Reading a minibinder's interface with GreA, round by round

The target is the bacterial transcription elongation factor GreA: MEYMSQEGWDKLVAELKQLETVDLPACKDAISEARDKGDLSENFEYHAAKREQGRLLGRISFLQKVLENARVIDTSLLGKDCVGLLSKVEMTNLNNNAKMTYTIASPHEANLREGKISIKSPIAQALLNKKVGDVVEVRVPAGMVKLKIENITME

The starting design is a 63-residue minibinder: SEEEASEEIARRELFLPEPGVRSYESLVKSRGASSAAARLRILEEVEEEFADEIDEYLEEEQQ

This is the structural model for those sequences.
Amino acid sequence: MEYMSQEGWDKLVAELKQLETVDLPACKDAISEARDKGDLSENFEYHAAKREQGRLLGRISFLQKVLENARVIDTSLLGKDCVGLLSKVEMTNLNNNAKMTYTIASPHEANLREGKISIKSPIAQALLNKKVGDVVEVRVPAGMVKLKIENITME
Amino acid sequence: SEEEASEEIARRELFLPEPGVRSYESLVKSRGASSAAARLRILEEVEEEFADEIDEYLEEEQQ
């Protein structure tokens, strides 16, 4: 699982599209043109184009795998009123009116005793991109709870 | 402080499985734990008992 910004994700998608719709077709045209020049076994241009095709296909495969396994974090929310990575979220549990605060952290920085929950956890995932005033229903080990977001700040 | 401990209990209690919630509530009653500090100590005991289940939930990825 790889975490990336929306901007980073968009750049990878754009690169994949460029490769699939522009670069690979141009490479196929280059292969066809080199083939028209005769003997393929000694045609340097043909073999160079075939090597480039292999590189392009490898890059395409790599990008497809990265995008399949990516989890997008909207970093443009830094300084905004939406929950994101590093947000300190104050909430009320509507089931019992208890107040609580969590900070959304990377999996490596998560520490429950410090109130830092992993961005990968079910509760953090349900809170992402939510705003003050939103009510979020979250699955917890004992069942389902409704959490109302009271305030969002940055650590 | 009392308020800080109560908030800590609220956020940590959330990750207990149902048997853990029942155990915590039962112990709070049977020991007469009236202060947040006393309840927090009981919570820590219950968290140790159910540590594997709590860790499993926190490492679970939302599908």

The site on GreA includes a strand carrying Met100, Thr101 and Tyr102, the hydrophobic residues Leu112, Ile123, Val140 and Val145, and a stretch from Ser118 to Pro122. The binder meets it mainly through its first and third helices. Structures and outcomes alike are computed, so every verdict on binding is a prediction and none is a measurement. Each round makes substitutions in the current lead, the best binder so far, and is compared with it.

We begin with Leu16Ile, in a binder loop where leucine grazes the target's Pro141 and Ala142. Is it likely to strengthen binding? No, it is probably neutral, and the starting design stays. Isoleucine only brushes Pro141, which suggests that neither side chain contributes much.

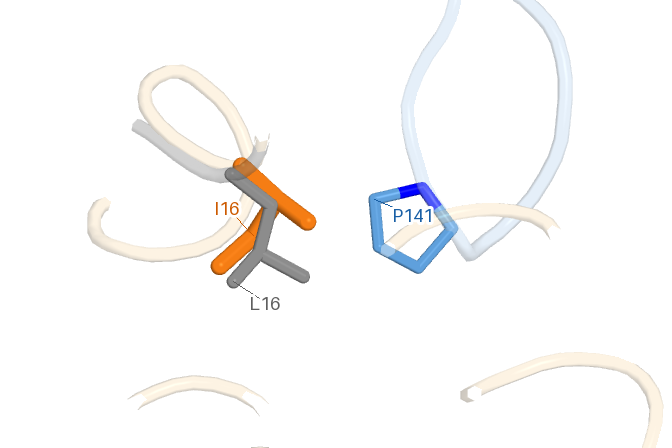
Leu16Ile beside target Pro141, with the old binder laid onto the new pose, the old side chain gray, the new one orange and target residues blue. Throughout, dashed lines are the polar contacts of just the one model drawn; the text goes by what most predictions agree on, which may be fewer bonds.

Next come Arg11Lys and Leu14Val in the first helix. Arg11 rests on GreA's Tyr102 and Gly115 and hydrogen-bonds to Tyr102 and the Arg113 backbone, while Leu14 lies against Val140 and Val145. True or false: the pair weakens binding. False; predicted binding barely shifts, and neither is kept. Lysine retains the Tyr102 contacts and bonds to the Thr101 backbone, while valine trades its packing for a backbone bond with Ala142. Gains and losses may cancel.

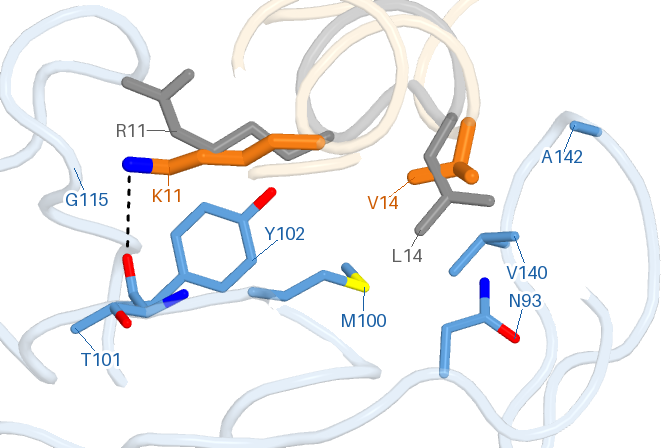
Arg11Lys and Leu14Val near target Thr101, Tyr102, Val140 and Ala142, with the old binder overlaid.

Glu44Tyr and Glu61Pro alter the third helix, where Glu44 skims the target's Arg113 and Glu61 has no steady partner. Gain, loss or no change? A large predicted loss, so both are dropped. The model cannot place the variant reliably. Proline may disrupt the end of the helix, but its effect cannot be separated from the tyrosine's.

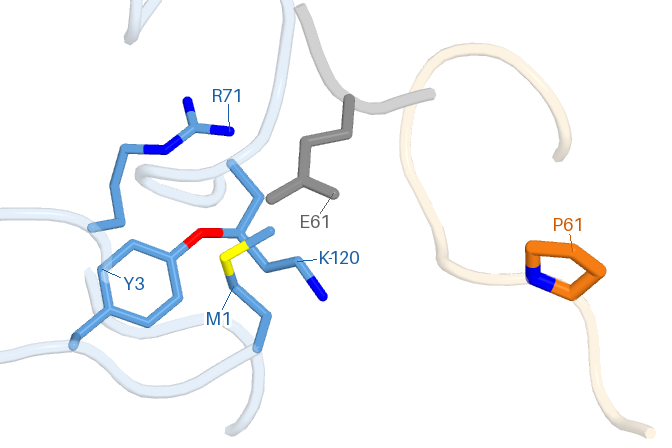
Glu61Pro laid onto the earlier pose, with target Met1, Tyr3, Arg71 and Lys120.

In the binder's tail, Gln62 leans on GreA's Pro122 and Gln125. Is Gln62Val likely to strengthen binding? Yes, likely, and this becomes the current lead. Valine keeps both contacts and adds a backbone hydrogen bond with Lys120. Binder Leu58 and Glu61 also settle against Leu112 and Lys120 respectively, so the whole end of the chain may sit better.

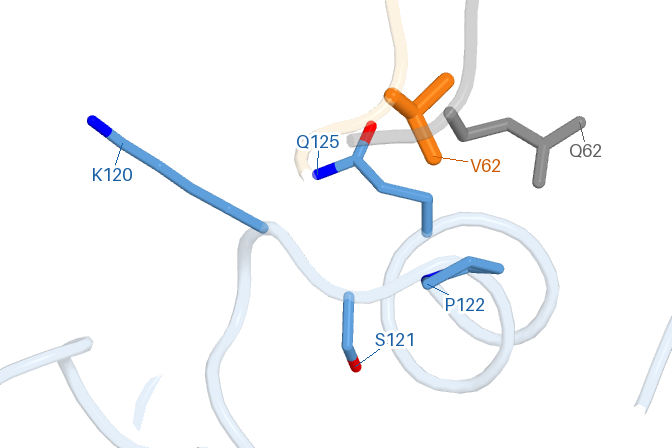
Gln62Val with target Lys120, Ser121, Pro122 and Gln125.

Glu18Leu replaces a second-helix residue that grazes the target's Ala142, and Glu47Ile a third-helix residue that forms a salt bridge with Arg113. True or false: these make a weaker binder. False; modelled binding is about the same, and the lead stands. Leu18 still only grazes Ala142, and Ile47 finds no steady partner. The salt bridge appears dispensable.

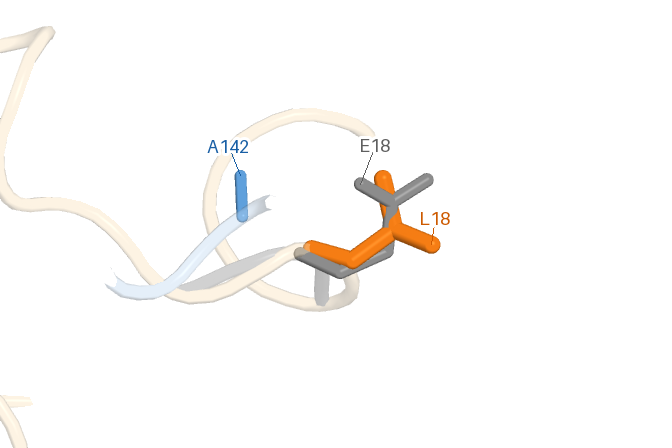
Glu18Leu beside target Ala142.

Now take Asp55Glu and Glu61Tyr in the third helix, with the reversion Val62Gln. Asp55 has no steady contact, Glu61 forms a salt bridge with GreA's Lys120, and Val62 meets Lys120, Pro122 and Gln125. Gain, loss or no change? A large predicted gain, and all three are carried forward. Tyr61 lies across Lys120, Ser121 and Pro122 and makes a backbone hydrogen bond to Ser118. Gln62 moves to Ala110, and Glu55 stays off the target. A broad ring covering this stretch is a plausible explanation, though the round does not isolate it.

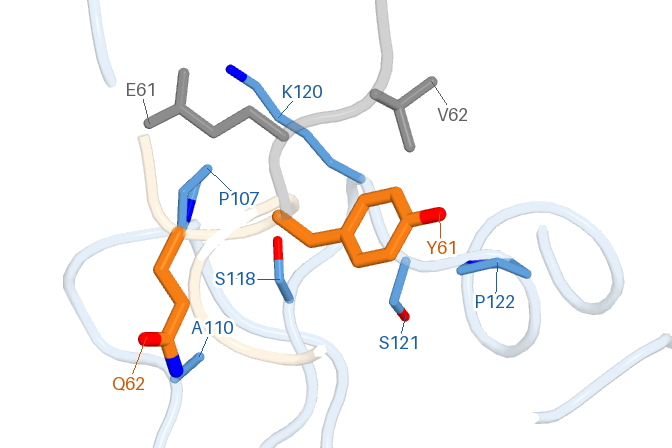
Glu61Tyr and Val62Gln near target Ala110, Ser118, Lys120 and Pro122, with the old binder overlaid.

Back in the first helix, Glu8 brushes the target's Arg113 and Ala10 sits against Met100. Are Glu8Asp and Ala10Leu likely to strengthen binding? No, they probably weaken it greatly, and they are set aside. No dependable pose emerges. Leucine may be too large for alanine's place, and aspartate suits a helix less well than glutamate.

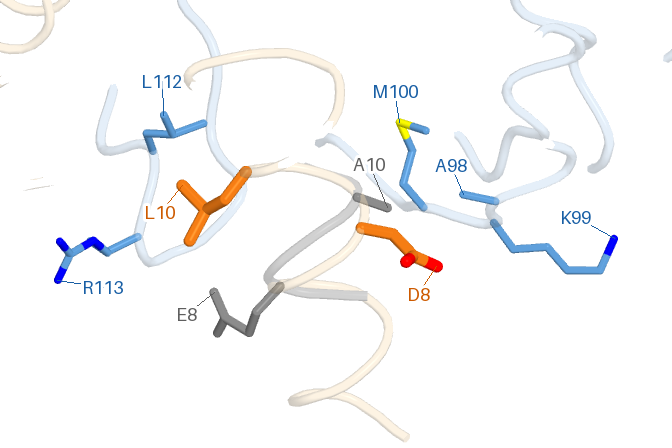
Ala10Leu and Glu8Asp laid onto the earlier pose, with target Met100, Leu112 and Arg113.

Glu8Ala alone trims that same glutamate at the edge of GreA's Arg113. True or false: it weakens binding. True, by prediction, so Glu8 stays. Alanine makes no steady contact, and binder Glu13 and Leu14 lose contacts while Arg11 and Tyr57 gain some. The acid may offer a loose attraction to Arg113, but its slight contact does not readily explain the loss.

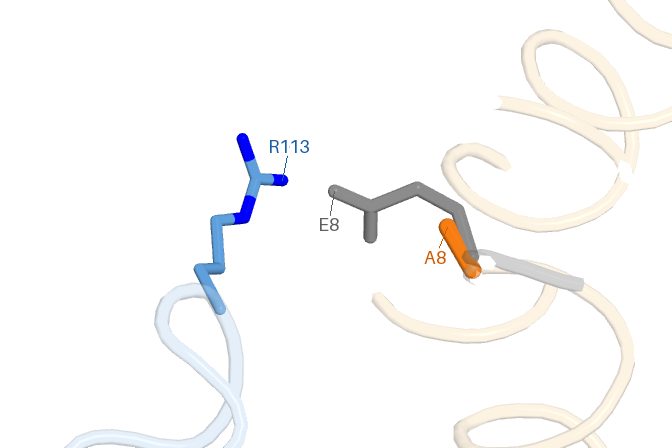
Glu8Ala beside target Arg113.

The first helix's Arg12 rests on the target's Leu112 and Arg113, bringing like charges together. Gain, loss or no change from Arg12Tyr? Essentially no predicted change, and arginine remains. Tyrosine touches the same residues and bonds to the Arg113 backbone. Any relief from repulsion may be offset elsewhere, as binder Glu13 loses its bond to Asn96.

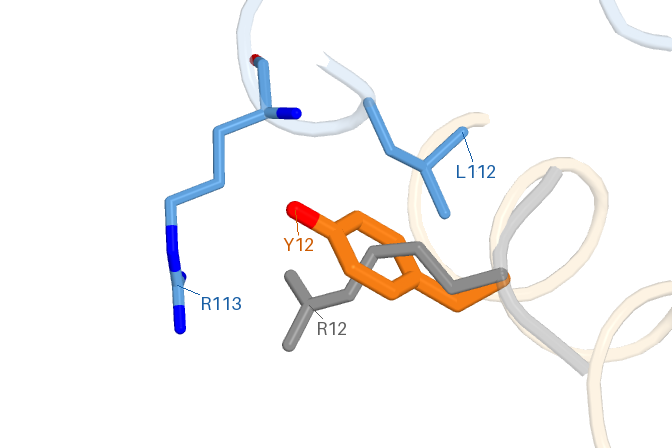
Arg12Tyr with target Leu112 and Arg113.

Ala10Asp, Glu47Trp and Gln62Leu replace residues that meet GreA's Met100, Arg113 and Ala110 respectively. Are they likely to strengthen binding? No, they probably weaken it severely, and none is kept. The variant has no trustworthy placement. A charge pressed against hydrophobic Met100 is one suspect, although the other substitutions could contribute.

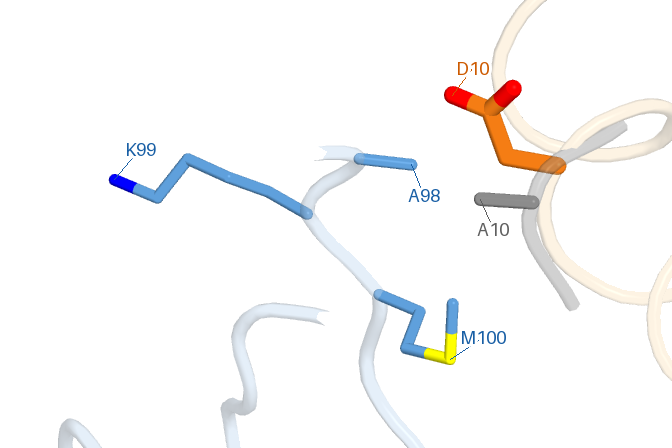
Ala10Asp with target Ala98, Lys99 and Met100.

Consider Glu7Leu, Glu8Trp and Tyr57Trp. In the first helix, Glu7 touches the target's Met100 and hydrogen-bonds to Thr101, and Glu8 skims Arg113. In the third, Tyr57 lies against Pro122 and Pro141. True or false: this set makes a weaker binder. True, it is predicted to be far weaker, and the lead holds. With the pose uncertain, we can only suspect lost hydrogen bonds or crowding by the tryptophans.

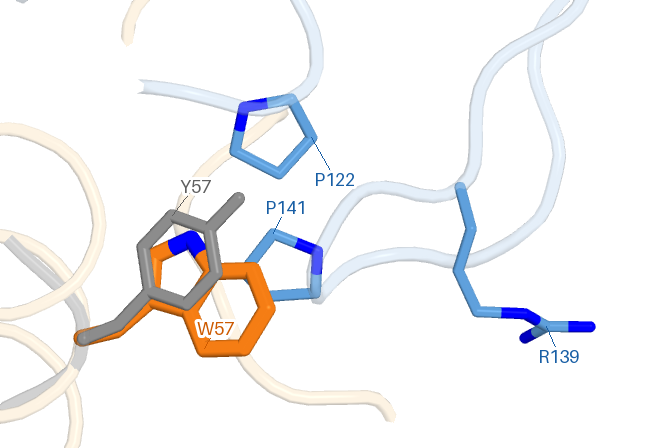
Tyr57Trp laid onto the earlier pose, with target Pro122, Arg139 and Pro141.

Ala10Arg, Arg12Lys and Tyr61Glu change the alanine on GreA's Met100, the arginine on Leu112 and Arg113, and the ring spanning Lys120 to Pro122. Gain, loss or no change? A large computed loss, with no reliable pose, so all are discarded. Bulk at position 10 and removal of the ring are both plausible causes.

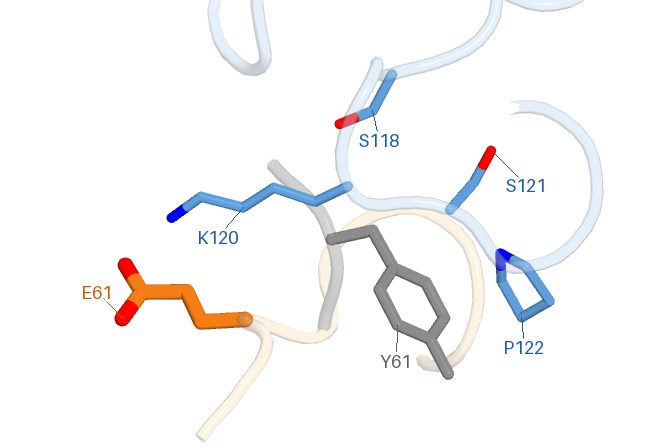
Tyr61Glu laid onto the earlier pose, with target Ser118, Lys120, Ser121 and Pro122.

In the current lead, Leu14 contacts the target's Met100, Val140 and Ala142, loop residue Pro17 grazes Pro141, and terminal Gln63 makes a backbone hydrogen bond to Lys120. Are Leu14Tyr, Pro17Leu and Gln63Trp likely to strengthen binding? No, they probably weaken it sharply, and they are left behind. The model settles on no convincing arrangement. All three add bulk, and losing proline may also loosen the loop.

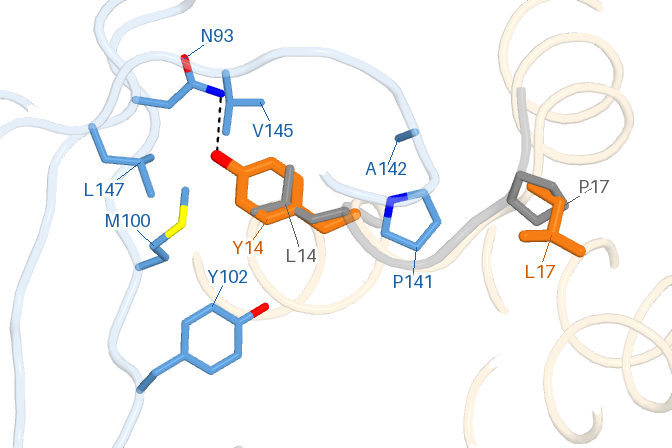
Leu14Tyr and Pro17Leu with target Met100, Tyr102, Pro141 and Val145.

Glu7Gln removes a charge beside GreA's Met100 and Thr101, while Gln62Glu adds one beside Ala110. True or false: the exchange weakens binding. False, it is predicted to bind more strongly and becomes the current lead. Gln7 keeps Met100 and the bond to the Thr101 backbone but loses the other bond to that threonine, and Glu62 stays on Ala110. Those contacts do not explain the gain, though binder Leu14 shifts from Val140 onto Tyr102 and Val145, which may improve packing.

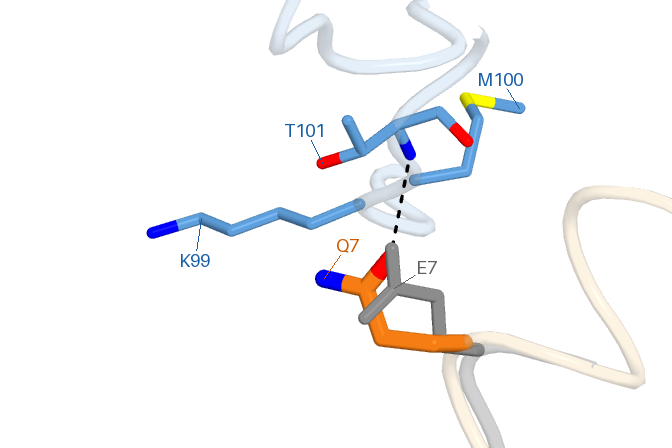
Glu7Gln with target Lys99, Met100 and Thr101.

Gln7Thr, Phe15Ile and Tyr57Ile all introduce smaller, branched side chains. Gln7 meets the target's Met100 and Thr101, Phe15 reaches from the first helix to Tyr102, Leu112 and Ile123, and Tyr57 spans Pro122 and Pro141. Gain, loss or no change? A large predicted loss, and the lead is unchanged. Thr7 lacks the Thr101 bond, Ile15 makes only glancing contacts, and Ile57 keeps just Pro141. These side chains seem too short to do the same work.

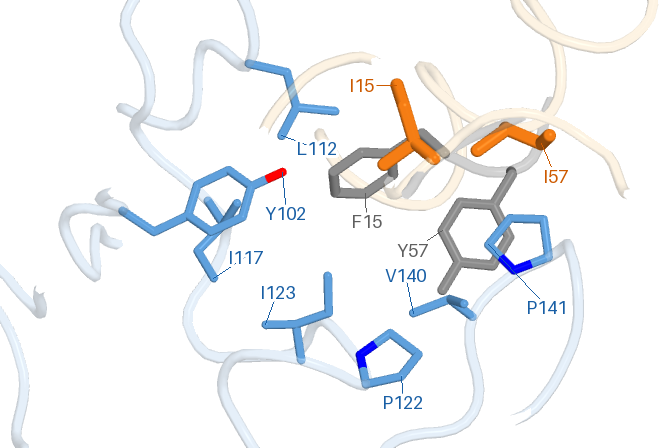
Phe15Ile and Tyr57Ile with target Tyr102, Leu112, Pro122, Ile123 and Pro141.

Binder Leu14 now nestles among GreA's Met100, Tyr102, Ile123 and Val145. Is Leu14Lys likely to strengthen binding? No, it probably weakens it greatly, so leucine stays. No credible pose remains, and here a single substitution is responsible. The likely reason is the cost of taking a charged group out of water and into a hydrophobic pocket.

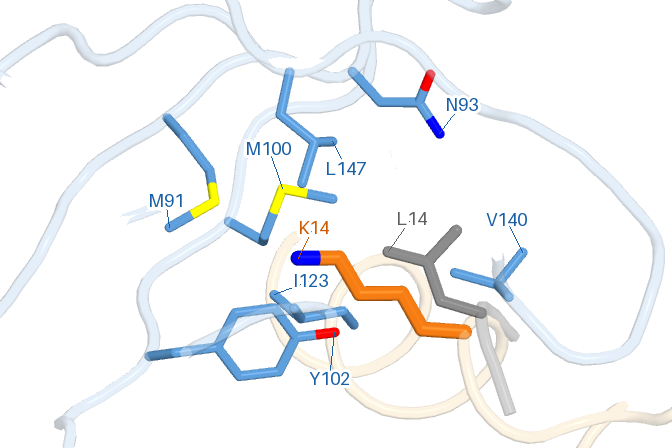
Leu14Lys laid onto the earlier pose, with target Met100, Tyr102, Ile123 and Val140.

Arg11Leu, Arg22Lys and Tyr61Glu come together. Arg11 runs along the target's Met100 to Tyr102, Arg22 in the second helix has no steady contact, and Tyr61 covers Lys120 to Pro122. True or false: they weaken binding. True, modelled binding is far weaker, and none is adopted. Leu11 loses Thr101 and the hydrogen bond to Tyr102, and Lys22 remains uninvolved. Glu61 forms a salt bridge with Lys120 but gives up Ser118, Ser121 and Pro122. The bridge apparently cannot repay the combined losses.

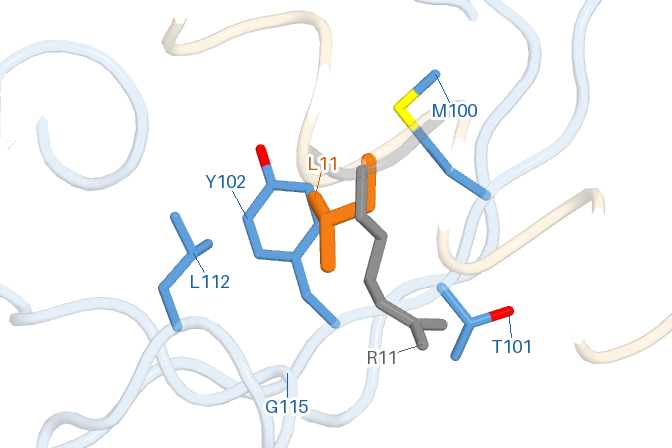
Arg11Leu with target Met100, Thr101, Tyr102, Leu112 and Gly115.

Arg12 currently leans on GreA's Leu112, and Glu62 on Ala110. Gain, loss or no change from Arg12Ala with Glu62Arg? A predicted loss, so neither is kept. Ala12 merely skims Tyr102, and Arg62 only brushes Pro107 and His108. Lost packing at either position, or the altered charges, could account for it.

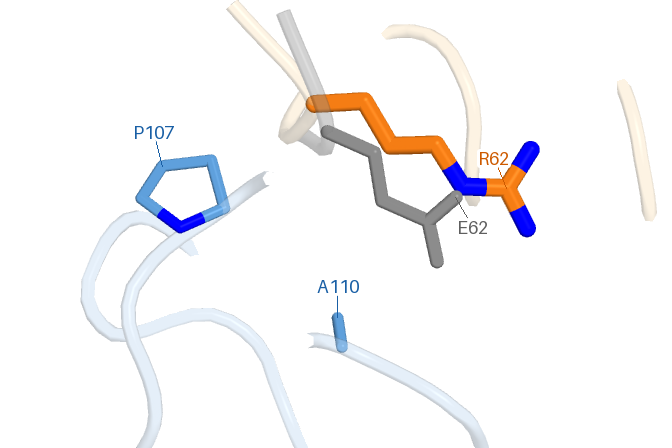
Glu62Arg with target Pro107 and Ala110.

The best design overall carries Glu7Gln, Asp55Glu, Glu61Tyr and Gln62Glu. Its interface is modelled with confidence, and it is predicted to bind far better than the start.

Its sequence is: SEEEASQEIARRELFLPEPGVRSYESLVKSRGASSAAARLRILEEVEEEFADEIEEYLEEYEQ

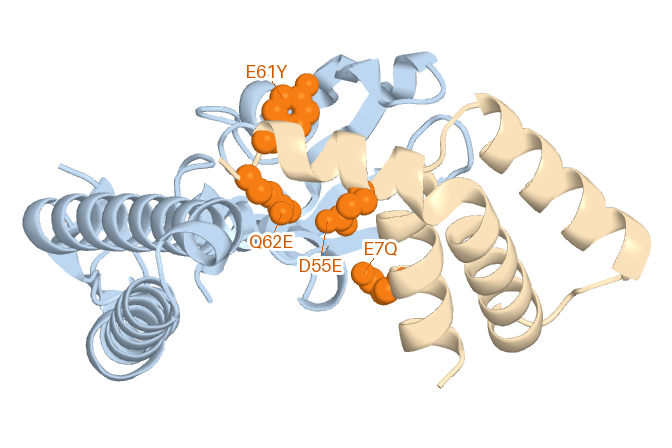
The whole final complex, with GreA pale blue, the binder pale orange and side chains that differ from the start as orange spheres.

So what does GreA want from a binder? On the first helix, the predictions favor leucine at position 14, in the pocket of target Met100, Tyr102, Ile123 and Val145, with phenylalanine at 15 beside it. They favor a long polar side chain at 11 along the target strand, glutamine at 7 reaching the Thr101 backbone, glutamate at 8 and a small alanine at 10. Lysine at 11 with valine at 14 is tolerated, as is tyrosine in place of arginine at 12. At the other end, they favor tyrosines at 57 and 61, covering the target's Pro141 and Lys120 to Pro122, followed by glutamate at 62 against Ala110.

The clearest things to avoid, each tested alone, are lysine at binder position 14 and alanine at 8. The other warnings come from combined substitutions and are less certain: the predictions disfavor bulk or charge at 10, proline at 61, and smaller side chains in place of the rings at 15, 57 and 61.